Student: The target is the ATP-dependent Clp protease adaptor protein ClpS from Chitinophaga: MDKMYNVHISGYREGKLPFVSLVKLLLKYKNMSLEDARATVDKVWARKPIAVEFTDLNTATEFSKSADEAGLNCIVNEQP

The starting nanobody, numbered sequentially along its chain, is: EVQLVESGGGLVQAGGSLRLSCVASGITIKNNLMAWYRQPPGNERDWVATIWEDIIQYADSVKGRFTVSRDNAKNTLYLQMNSLEPEDTATYYCWDGDYDIWGQGTLVTVSS

A model of the two together, with the target as the first chain:
């Protein structure tokens, strides 16, 4: 049985959301359409936390590191 | 000045083809997240196509008929539109996501 991992994105550190950086990460790692990625980023803009799911810890860690470098507040957790 | 300028719109019969261009100035678009949108008369702006690196995407309504491409030497984004339908009638806009800027739009009218 495969474990699941969440990258929780709860906010951003600068006074401005790194909008395009997060859109690009969603396109690359989650194979989302542009419109789905933009809708997801709008939730973070509206101060709604999101969770991005992965089946591989290394991939979740890569995503989380890239998001953190872009200025997002991220935590990686294993799902129960 | 950073600017996107669309061109190539016009009146065309259903089943015809048009090629839209979006010329960028003041920025280099080769690595940017670029997209085409369209706004039908009296309606909201709808997404059409996306190009970024090796990622190319199309709205279901245009898939197989439209092709987005980029000429980095000319700093130009293209939309080749084939098998045009009256429902494709709209003002078409180029968007650069990295700079969050829009062009002025170019009108495409498809008659039956």
């Amino acid at each position: 049985m495969d474990k699941m991992y969440n990258v929780h994105i709860s906010g951003y550190r600068e006074g401005k959301l790194p909008f395009v950086s997060l859109v690009k990460l969603l396109l690359k790692y989650k194979n989302m359409s542009l419109e789905d990625a933009r809708a997801t980023v709008d939730k973070v803009w509206a101060r709604k936390p999101i969770a991005v799911e992965f089946t591989d810890l290394n991939t979740a860690t890569e995503f989380s590191k890239s998001a953190d470098e872009a200025g997002l507040n991220c935590i990686v957790n294993e799902q129960p | 000045e950073v600017q996107l300028v669309e061109s190539g719109g016009g009146l065309v019969q259903a089943g015809g083809s048009l090629r839209l261009s979006c010329v960028a100035s003041g920025i280099t678009i080769k690595n940017n997240l670029m997209a085409w949108y369209r706004q039908p008369p009296g309606n909201e702006r709808d997404w059409v196509a996306t190009i970024w690196e090796d990622i190319i995407q199309y709205a279901d309504s245009v898939k197989g008929r439209f092709t987005v491409s980029r000429d980095n030497a000319k700093n130009t984004l293209y939309l080749q539109m084939n098998s045009l339908e009256p429902e494709d009638t709209a003002t078409y806009y180029c968007w650069d996501g990295d700079y969050d800027i829009w062009g002025q739009g170019t009108l495409v009218t498809v008659s039956s």

Tutor: Every structure here is computed, and each change in binding reflects a model's prediction for the interface, not a measurement.

Student: Say whether L33I raises predicted binding.

Tutor: It doesn't; it lowers it. In CDR1, L33 rests against the target's V20 and L27. Isoleucine keeps L27 but trades V20 for V23 and K24, while the binder's N31 gains a backbone hydrogen bond to K24. The added contacts don't explain the loss, though branching nearer the backbone may fit less comfortably.

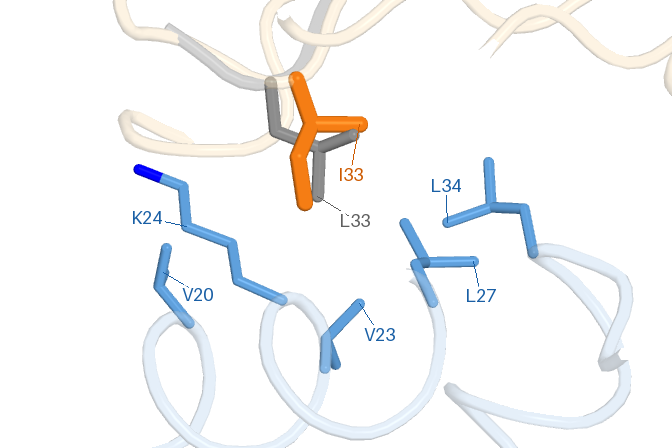
L33I near target V20, V23, K24 and L27, with the old side chain gray, the new one orange and target residues blue. Each close-up shows one of several predicted models, with close polar atoms joined by dashes; the discussion ignores those that don't recur across predictions.

Student: Does Q57W+G97Y hurt binding?

Tutor: Yes, badly, in the prediction. Q57 in CDR2 hydrogen-bonds to the backbone of the target's M32 and L34 and lies against S33, while G97 in CDR3 only grazes V20. The model cannot place this mutant reliably. Tryptophan cannot reproduce glutamine's amide bonding and tyrosine adds considerable bulk, so either could be responsible.

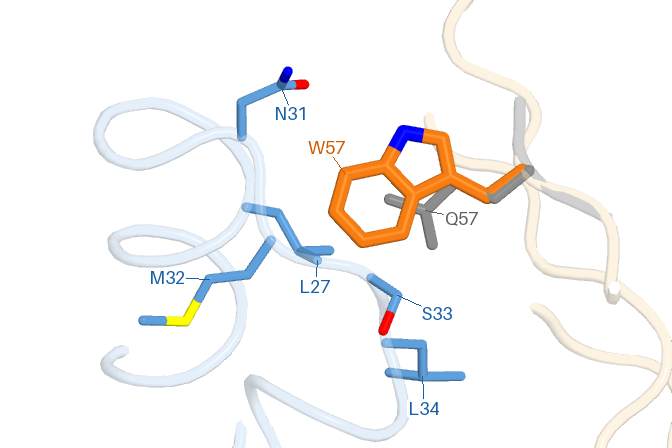
Q57W overlaid on the earlier pose, near target M32, S33 and L34.

Student: I need a binder at least as good as the running best. Does L33W+G97S clear that bar?

Tutor: No, it is predicted to fall far short, with no dependable binding pose. Both positions face the target's V20. A large ring replacing leucine and a hydroxyl added at glycine might crowd that helix, but their effects can't be separated.

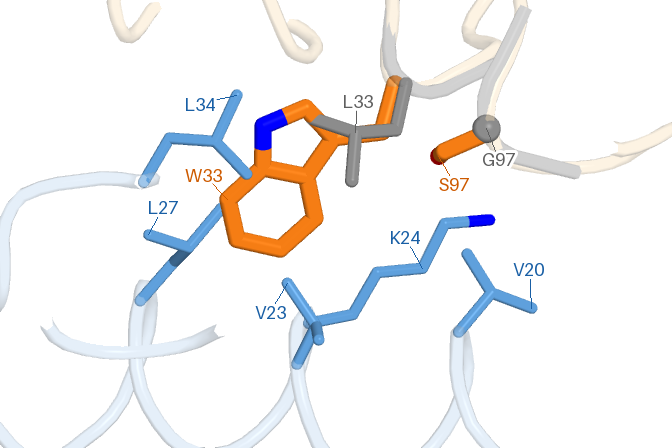
L33W+G97S overlaid on the earlier pose, near target V20, K24 and L27.

Student: With L33V+Q57W, is binding tightened or loosened?

Tutor: Greatly loosened, by the look of the prediction, and the docking is uncertain. Valine has less reach than leucine toward the target's V20 and L27, and tryptophan again removes the amide that bonds to the target's backbone. Both Q57W mutants fare poorly, but each carries a second replacement.

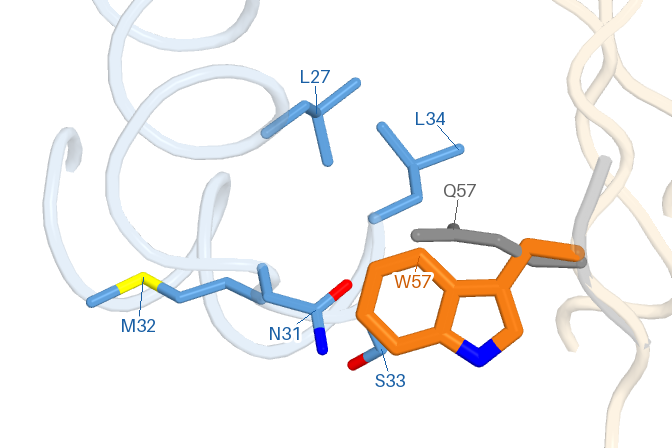
Q57W overlaid on the earlier pose, near target L27, M32, S33 and L34.

Student: Does the Y99N mutant hold onto the target as well as the running best?

Tutor: Yes, and it is predicted to hold even better. Neither tyrosine nor asparagine at this CDR3 position touches the target consistently, so contacts don't explain the gain. An effect on the loop's shape is possible. Y99N is carried forward into the running best.

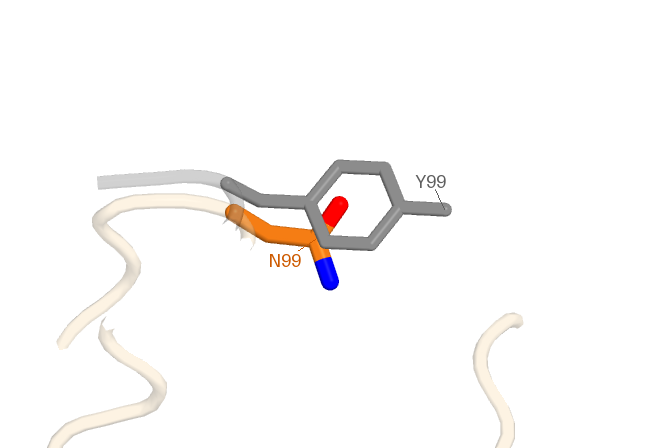
Y99N, with no target residue close enough to be drawn.

Student: Say whether L33D raises binding.

Tutor: It doesn't; predicted binding drops sharply, and no trustworthy pose emerges. In the running best, L33 lies against the target's K24 and L27. Aspartate might seem a partner for lysine, but this spot probably needs a nonpolar side chain, and burying a charge beside L27 would be costly.

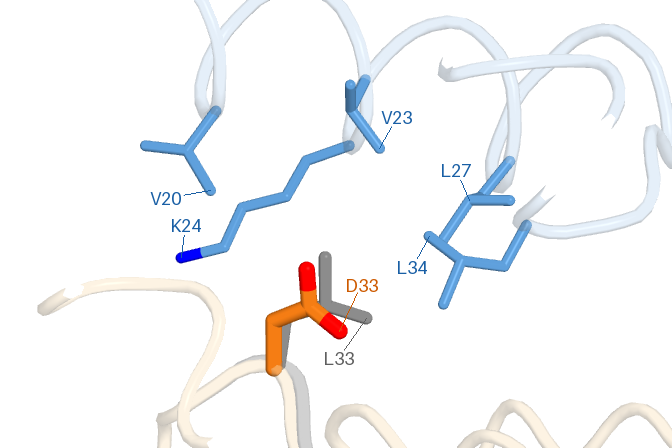
L33D overlaid on the earlier pose, near target V23, K24 and L27.

Student: Does Q57R hurt binding?

Tutor: Yes, the model expects it to. Arginine still bonds to the backbone of the target's M32, but swaps the L34 bond for one to L27 and leaves S33. The binder's W52 also loses L27. Glutamine's shorter side chain, which both donates and accepts hydrogen bonds, seems better matched to this stretch of backbone.

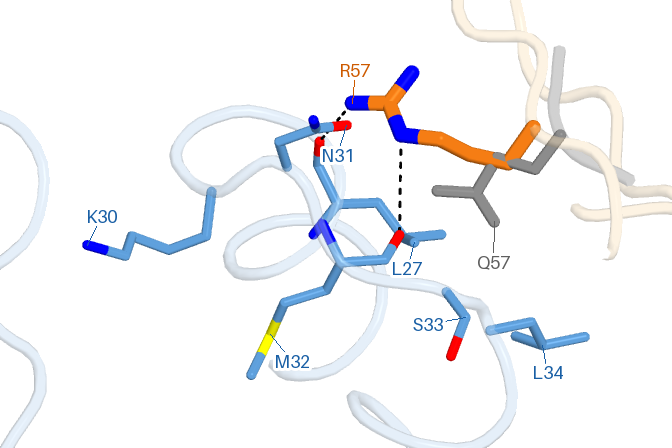
Q57R near target L27, M32, S33 and L34.

Student: Is W52Q+Q57Y at least as good as the running best?

Tutor: No, it falls well short in the prediction, and its placement is unresolved. W52 in CDR2 normally covers the target's K24 and L27, a surface glutamine would cover poorly. Tyrosine meanwhile removes Q57's amide. Two CDR2 contacts are altered at once, so neither alone takes the blame.

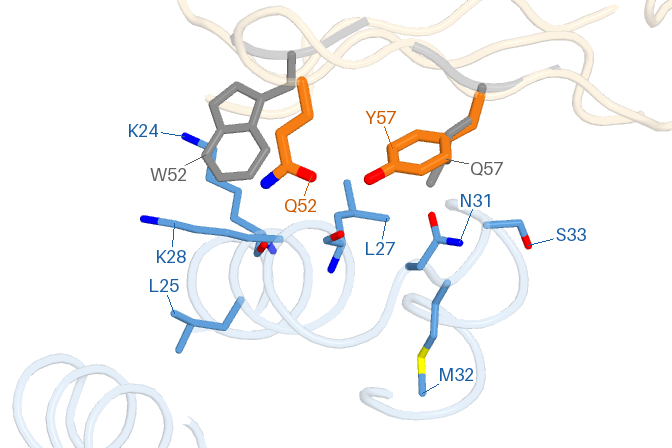
W52Q+Q57Y overlaid on the earlier pose, near target K24, L27, M32 and S33.

Student: With Q57V+D98V, is binding tightened or loosened?

Tutor: Much loosened, the model suggests, without settling on a pose. D98 in CDR3 forms a salt bridge with the target's K24, and Q57 bonds to the backbone of M32 and L34. Valine's side chain can do neither job, so the mutant probably loses two polar anchors together.

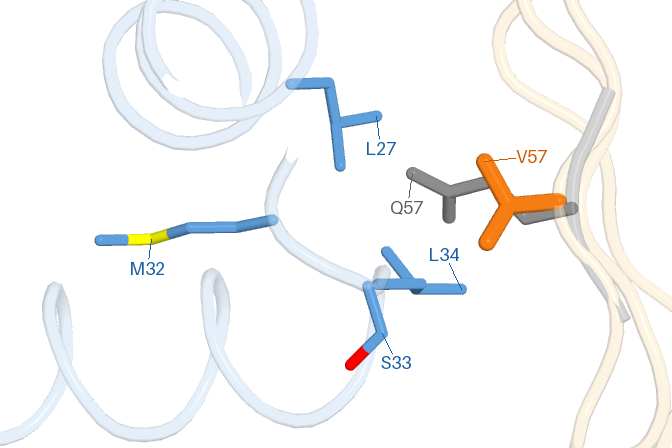
Q57V overlaid on the earlier pose, near target M32, S33 and L34.

Student: Does G97I+D100N hold onto the target as well as before?

Tutor: Yes, and better still, as modelled. Where glycine only brushed the target's V20, isoleucine packs against L34, although the binder's W95 loses L34 and W52 loses L27. Position 100, also in CDR3, has no lasting contact before or after. The new hydrophobic contact is a plausible cause, but removing a charge could contribute too. Both replacements join Y99N in the running best.

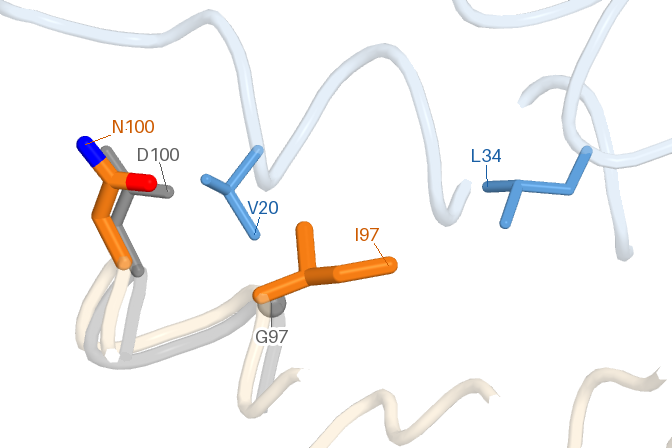
G97I+D100N near target V20 and L34.

Student: Say whether L33I+I97L raises binding.

Tutor: It doesn't; the prediction goes down. I33 adds the target's V23 and L34 to K24 and L27, and L97 adds V20 and R38 to L34. Elsewhere, the binder's N31 gains a backbone bond to K24, W52 regains L27 and D98 reaches V20, while framework Y37 loses L34. Touching more residues need not mean fitting better. L33I was unfavorable alone, so leucine's own effect at 97 is unclear.

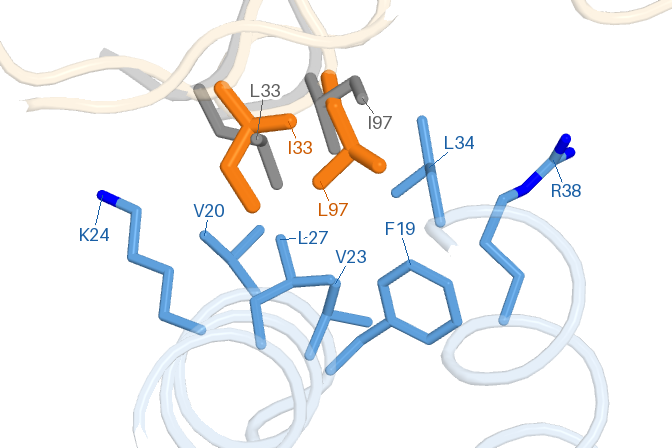
L33I+I97L near target V20, V23, K24, L27, L34 and R38.

Student: Does W52A hurt binding?

Tutor: Yes, the predicted loss is large. Tryptophan lies against the target's K24, whereas alanine makes no steady contact. Although the binder's L33 picks up V23, Y37 stops packing against E35, and both W47 and Q57 come away from S33. That spread suggests the large ring helps seat the whole binding face.

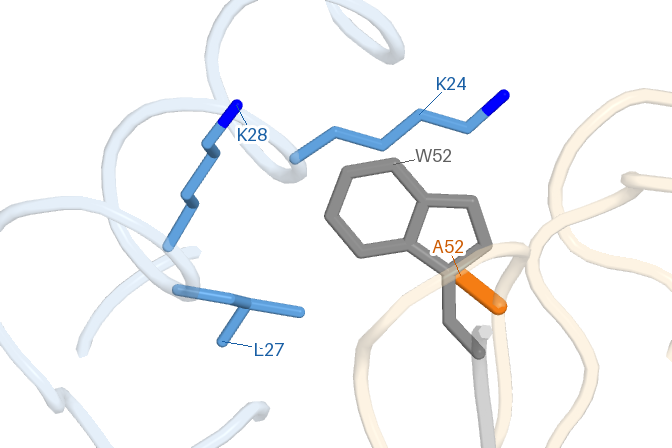
W52A near target K24, L27 and K28.

Student: I want to match the running best at least. Does L33I+I97G manage that?

Tutor: No, it is computed to be far weaker. I33 adds the target's V23, while glycine gives up L34 and merely skims V20. The binder's W52 and W95 recover L27 and L34 respectively, apparently without compensating. The mutant combines a replacement that is unfavorable alone with the loss of a hydrophobic side chain, and both may matter.

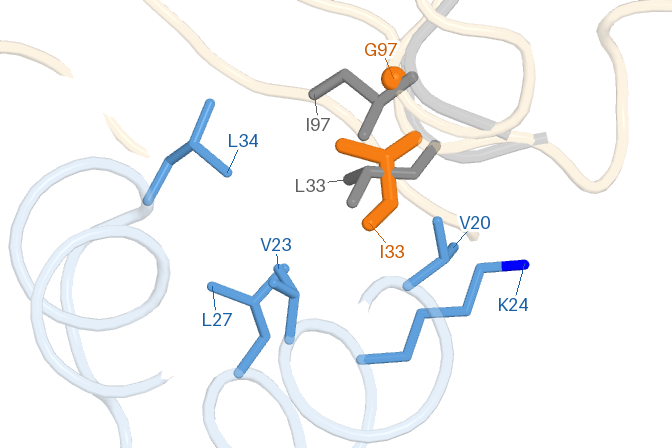
L33I+I97G near target V20, V23, L27 and L34.

Student: With A35L+Q57H, is binding tightened or loosened?

Tutor: Loosened a great deal, going by the model, which finds no convincing arrangement. A35 in CDR1 hardly reaches the target's L34, and leucine could crowd that spot. Histidine can form hydrogen bonds, but its ring may not reach the backbone of M32 and L34 as glutamine does. Either could account for the loss.

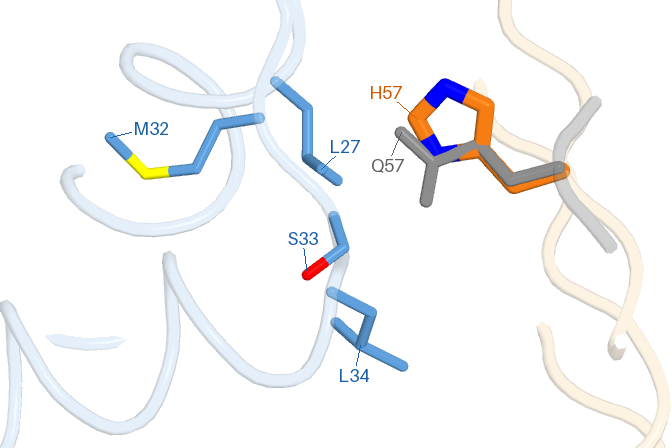
Q57H near target M32, S33 and L34.

Student: Does I55V+D98N hold on as well as before?

Tutor: No, its predicted hold is much weaker, and its pose is in doubt. I55 in CDR2 sits against the target's L27 and K28, and valine is one carbon smaller. Asparagine keeps D98's shape but lacks the charge for the salt bridge to K24. Both replacements look mild, yet each may weaken a contact with the same helix.

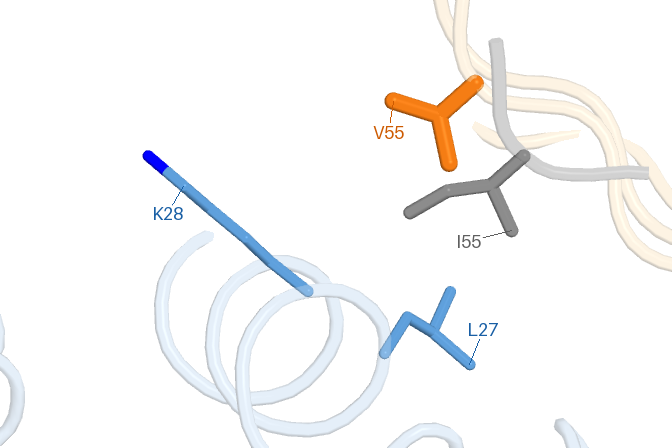
I55V near target L27 and K28.

Student: Say whether A35L+T50A raises binding.

Tutor: It doesn't; modelled binding falls steeply. L35 now packs against the target's L34, which position 50 in CDR2 scarcely touches as either threonine or alanine. The binder's W52 gains K28, but L33 loses K24, and Y37 loses both L34 and its hydrogen bond to E35. The new bulk may displace more useful contacts, though T50A could share the blame.

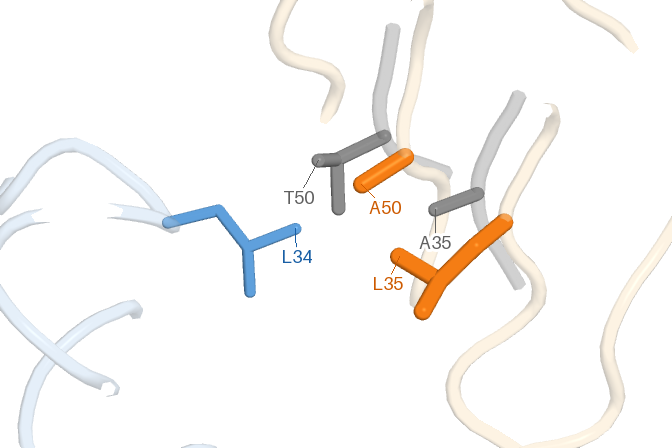
A35L+T50A near target L34.

Student: Does L33S+I97T hurt binding?

Tutor: Yes, severely, according to the model, which leaves the docking unsettled. L33 against the target's K24 and L27, and I97 against L34, both give way to smaller side chains bearing hydroxyls. These would probably cover the nonpolar surface less well, though the contribution of each is unknown.

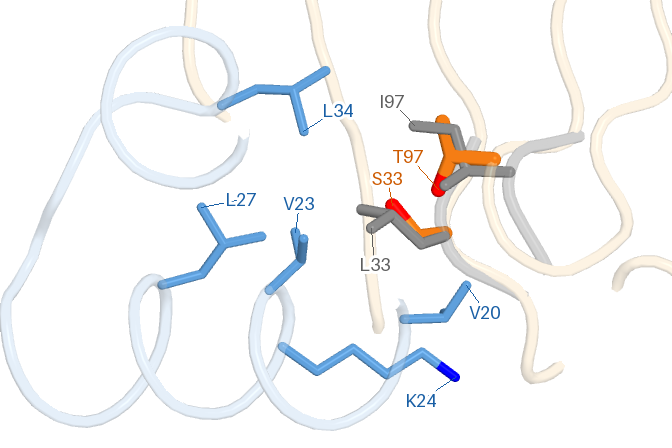
L33S+I97T overlaid on the earlier pose, near target K24, L27 and L34.

Student: Does N31D+I97G at least equal the running best?

Tutor: No, it is predicted to fall short. The binder's position 31, in CDR1, only grazes the target's K24 either way, so aspartate gains no salt bridge. Glycine again surrenders L34. The binder's W52 and W95 regain L27 and L34, while Y37 stops packing against E35. Both I97G mutants keep N100 and still decline, which supports a role for isoleucine without isolating it.

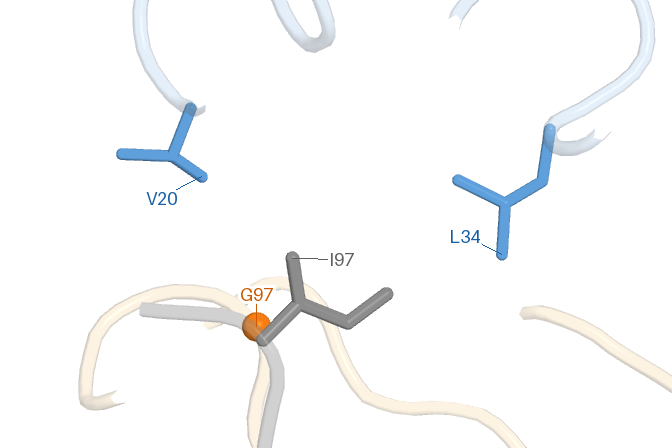
I97G near target V20 and L34.

Student: With D98Y, is binding tightened or loosened?

Tutor: Markedly loosened, by the look of the prediction, with no reliable pose. Tyrosine removes the charge that pairs with the target's K24 and adds bulk. Here position 98 changes alone, and the valine and asparagine mutants also fare badly, so the salt bridge is likely important.

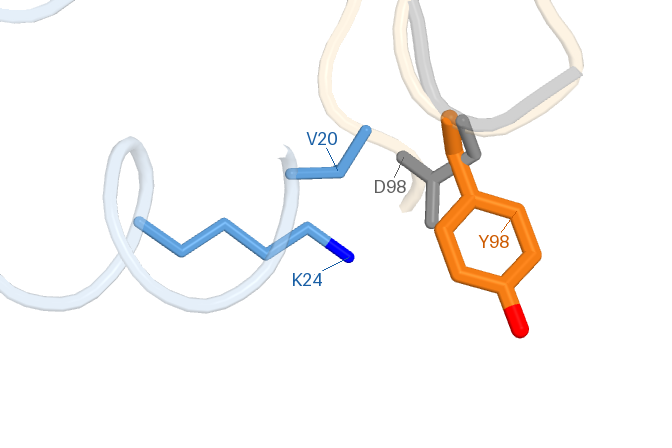
D98Y overlaid on the earlier pose, near target V20 and K24.

Student: Which design is best overall?

Tutor: The one carrying G97I+Y99N+D100N. It is predicted to bind far better than the start, with moderate confidence in its interface.

Its sequence is: EVQLVESGGGLVQAGGSLRLSCVASGITIKNNLMAWYRQPPGNERDWVATIWEDIIQYADSVKGRFTVSRDNAKNTLYLQMNSLEPEDTATYYCWDIDNNIWGQGTLVTVSS

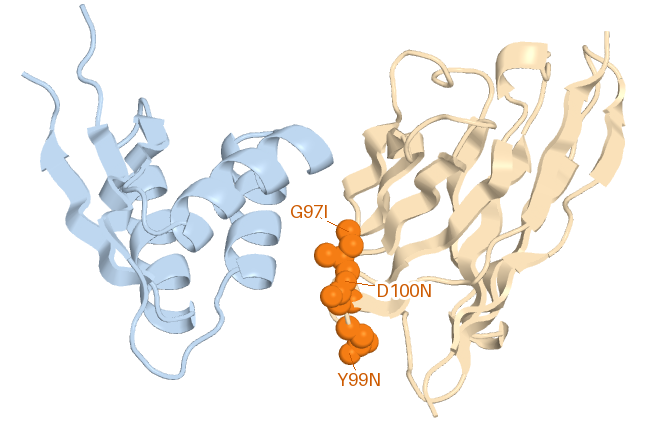
The whole final complex, with the target pale blue, the binder pale orange and side chains that differ from the start as orange spheres.

Student: What does this target want from a binder?

Tutor: The predictions favor nonpolar cover for the target's K24, L27 and K28, supplied by leucine at 33, a large aromatic at 52 and isoleucine at 55. Around the target's L34 they favor I97 alongside framework Y37 and W47, with W95 against R38, although those three aromatics are never varied.

The polar anchors are an acidic residue at 98 for the target's K24, glutamine at 57 for the backbone of M32 and L34, and Y37's hydrogen bonds to E35 and R38. Asparagine is favored over tyrosine at 99 for reasons the contacts leave open, and N100 helps or is tolerated alongside I97.

The predictions argue against replacing L33 or Q57, even with similar residues, and against shrinking W52 or removing D98's charge. On evidence from paired replacements only, they also discourage added bulk at 35 and glycine or a polar side chain at 97.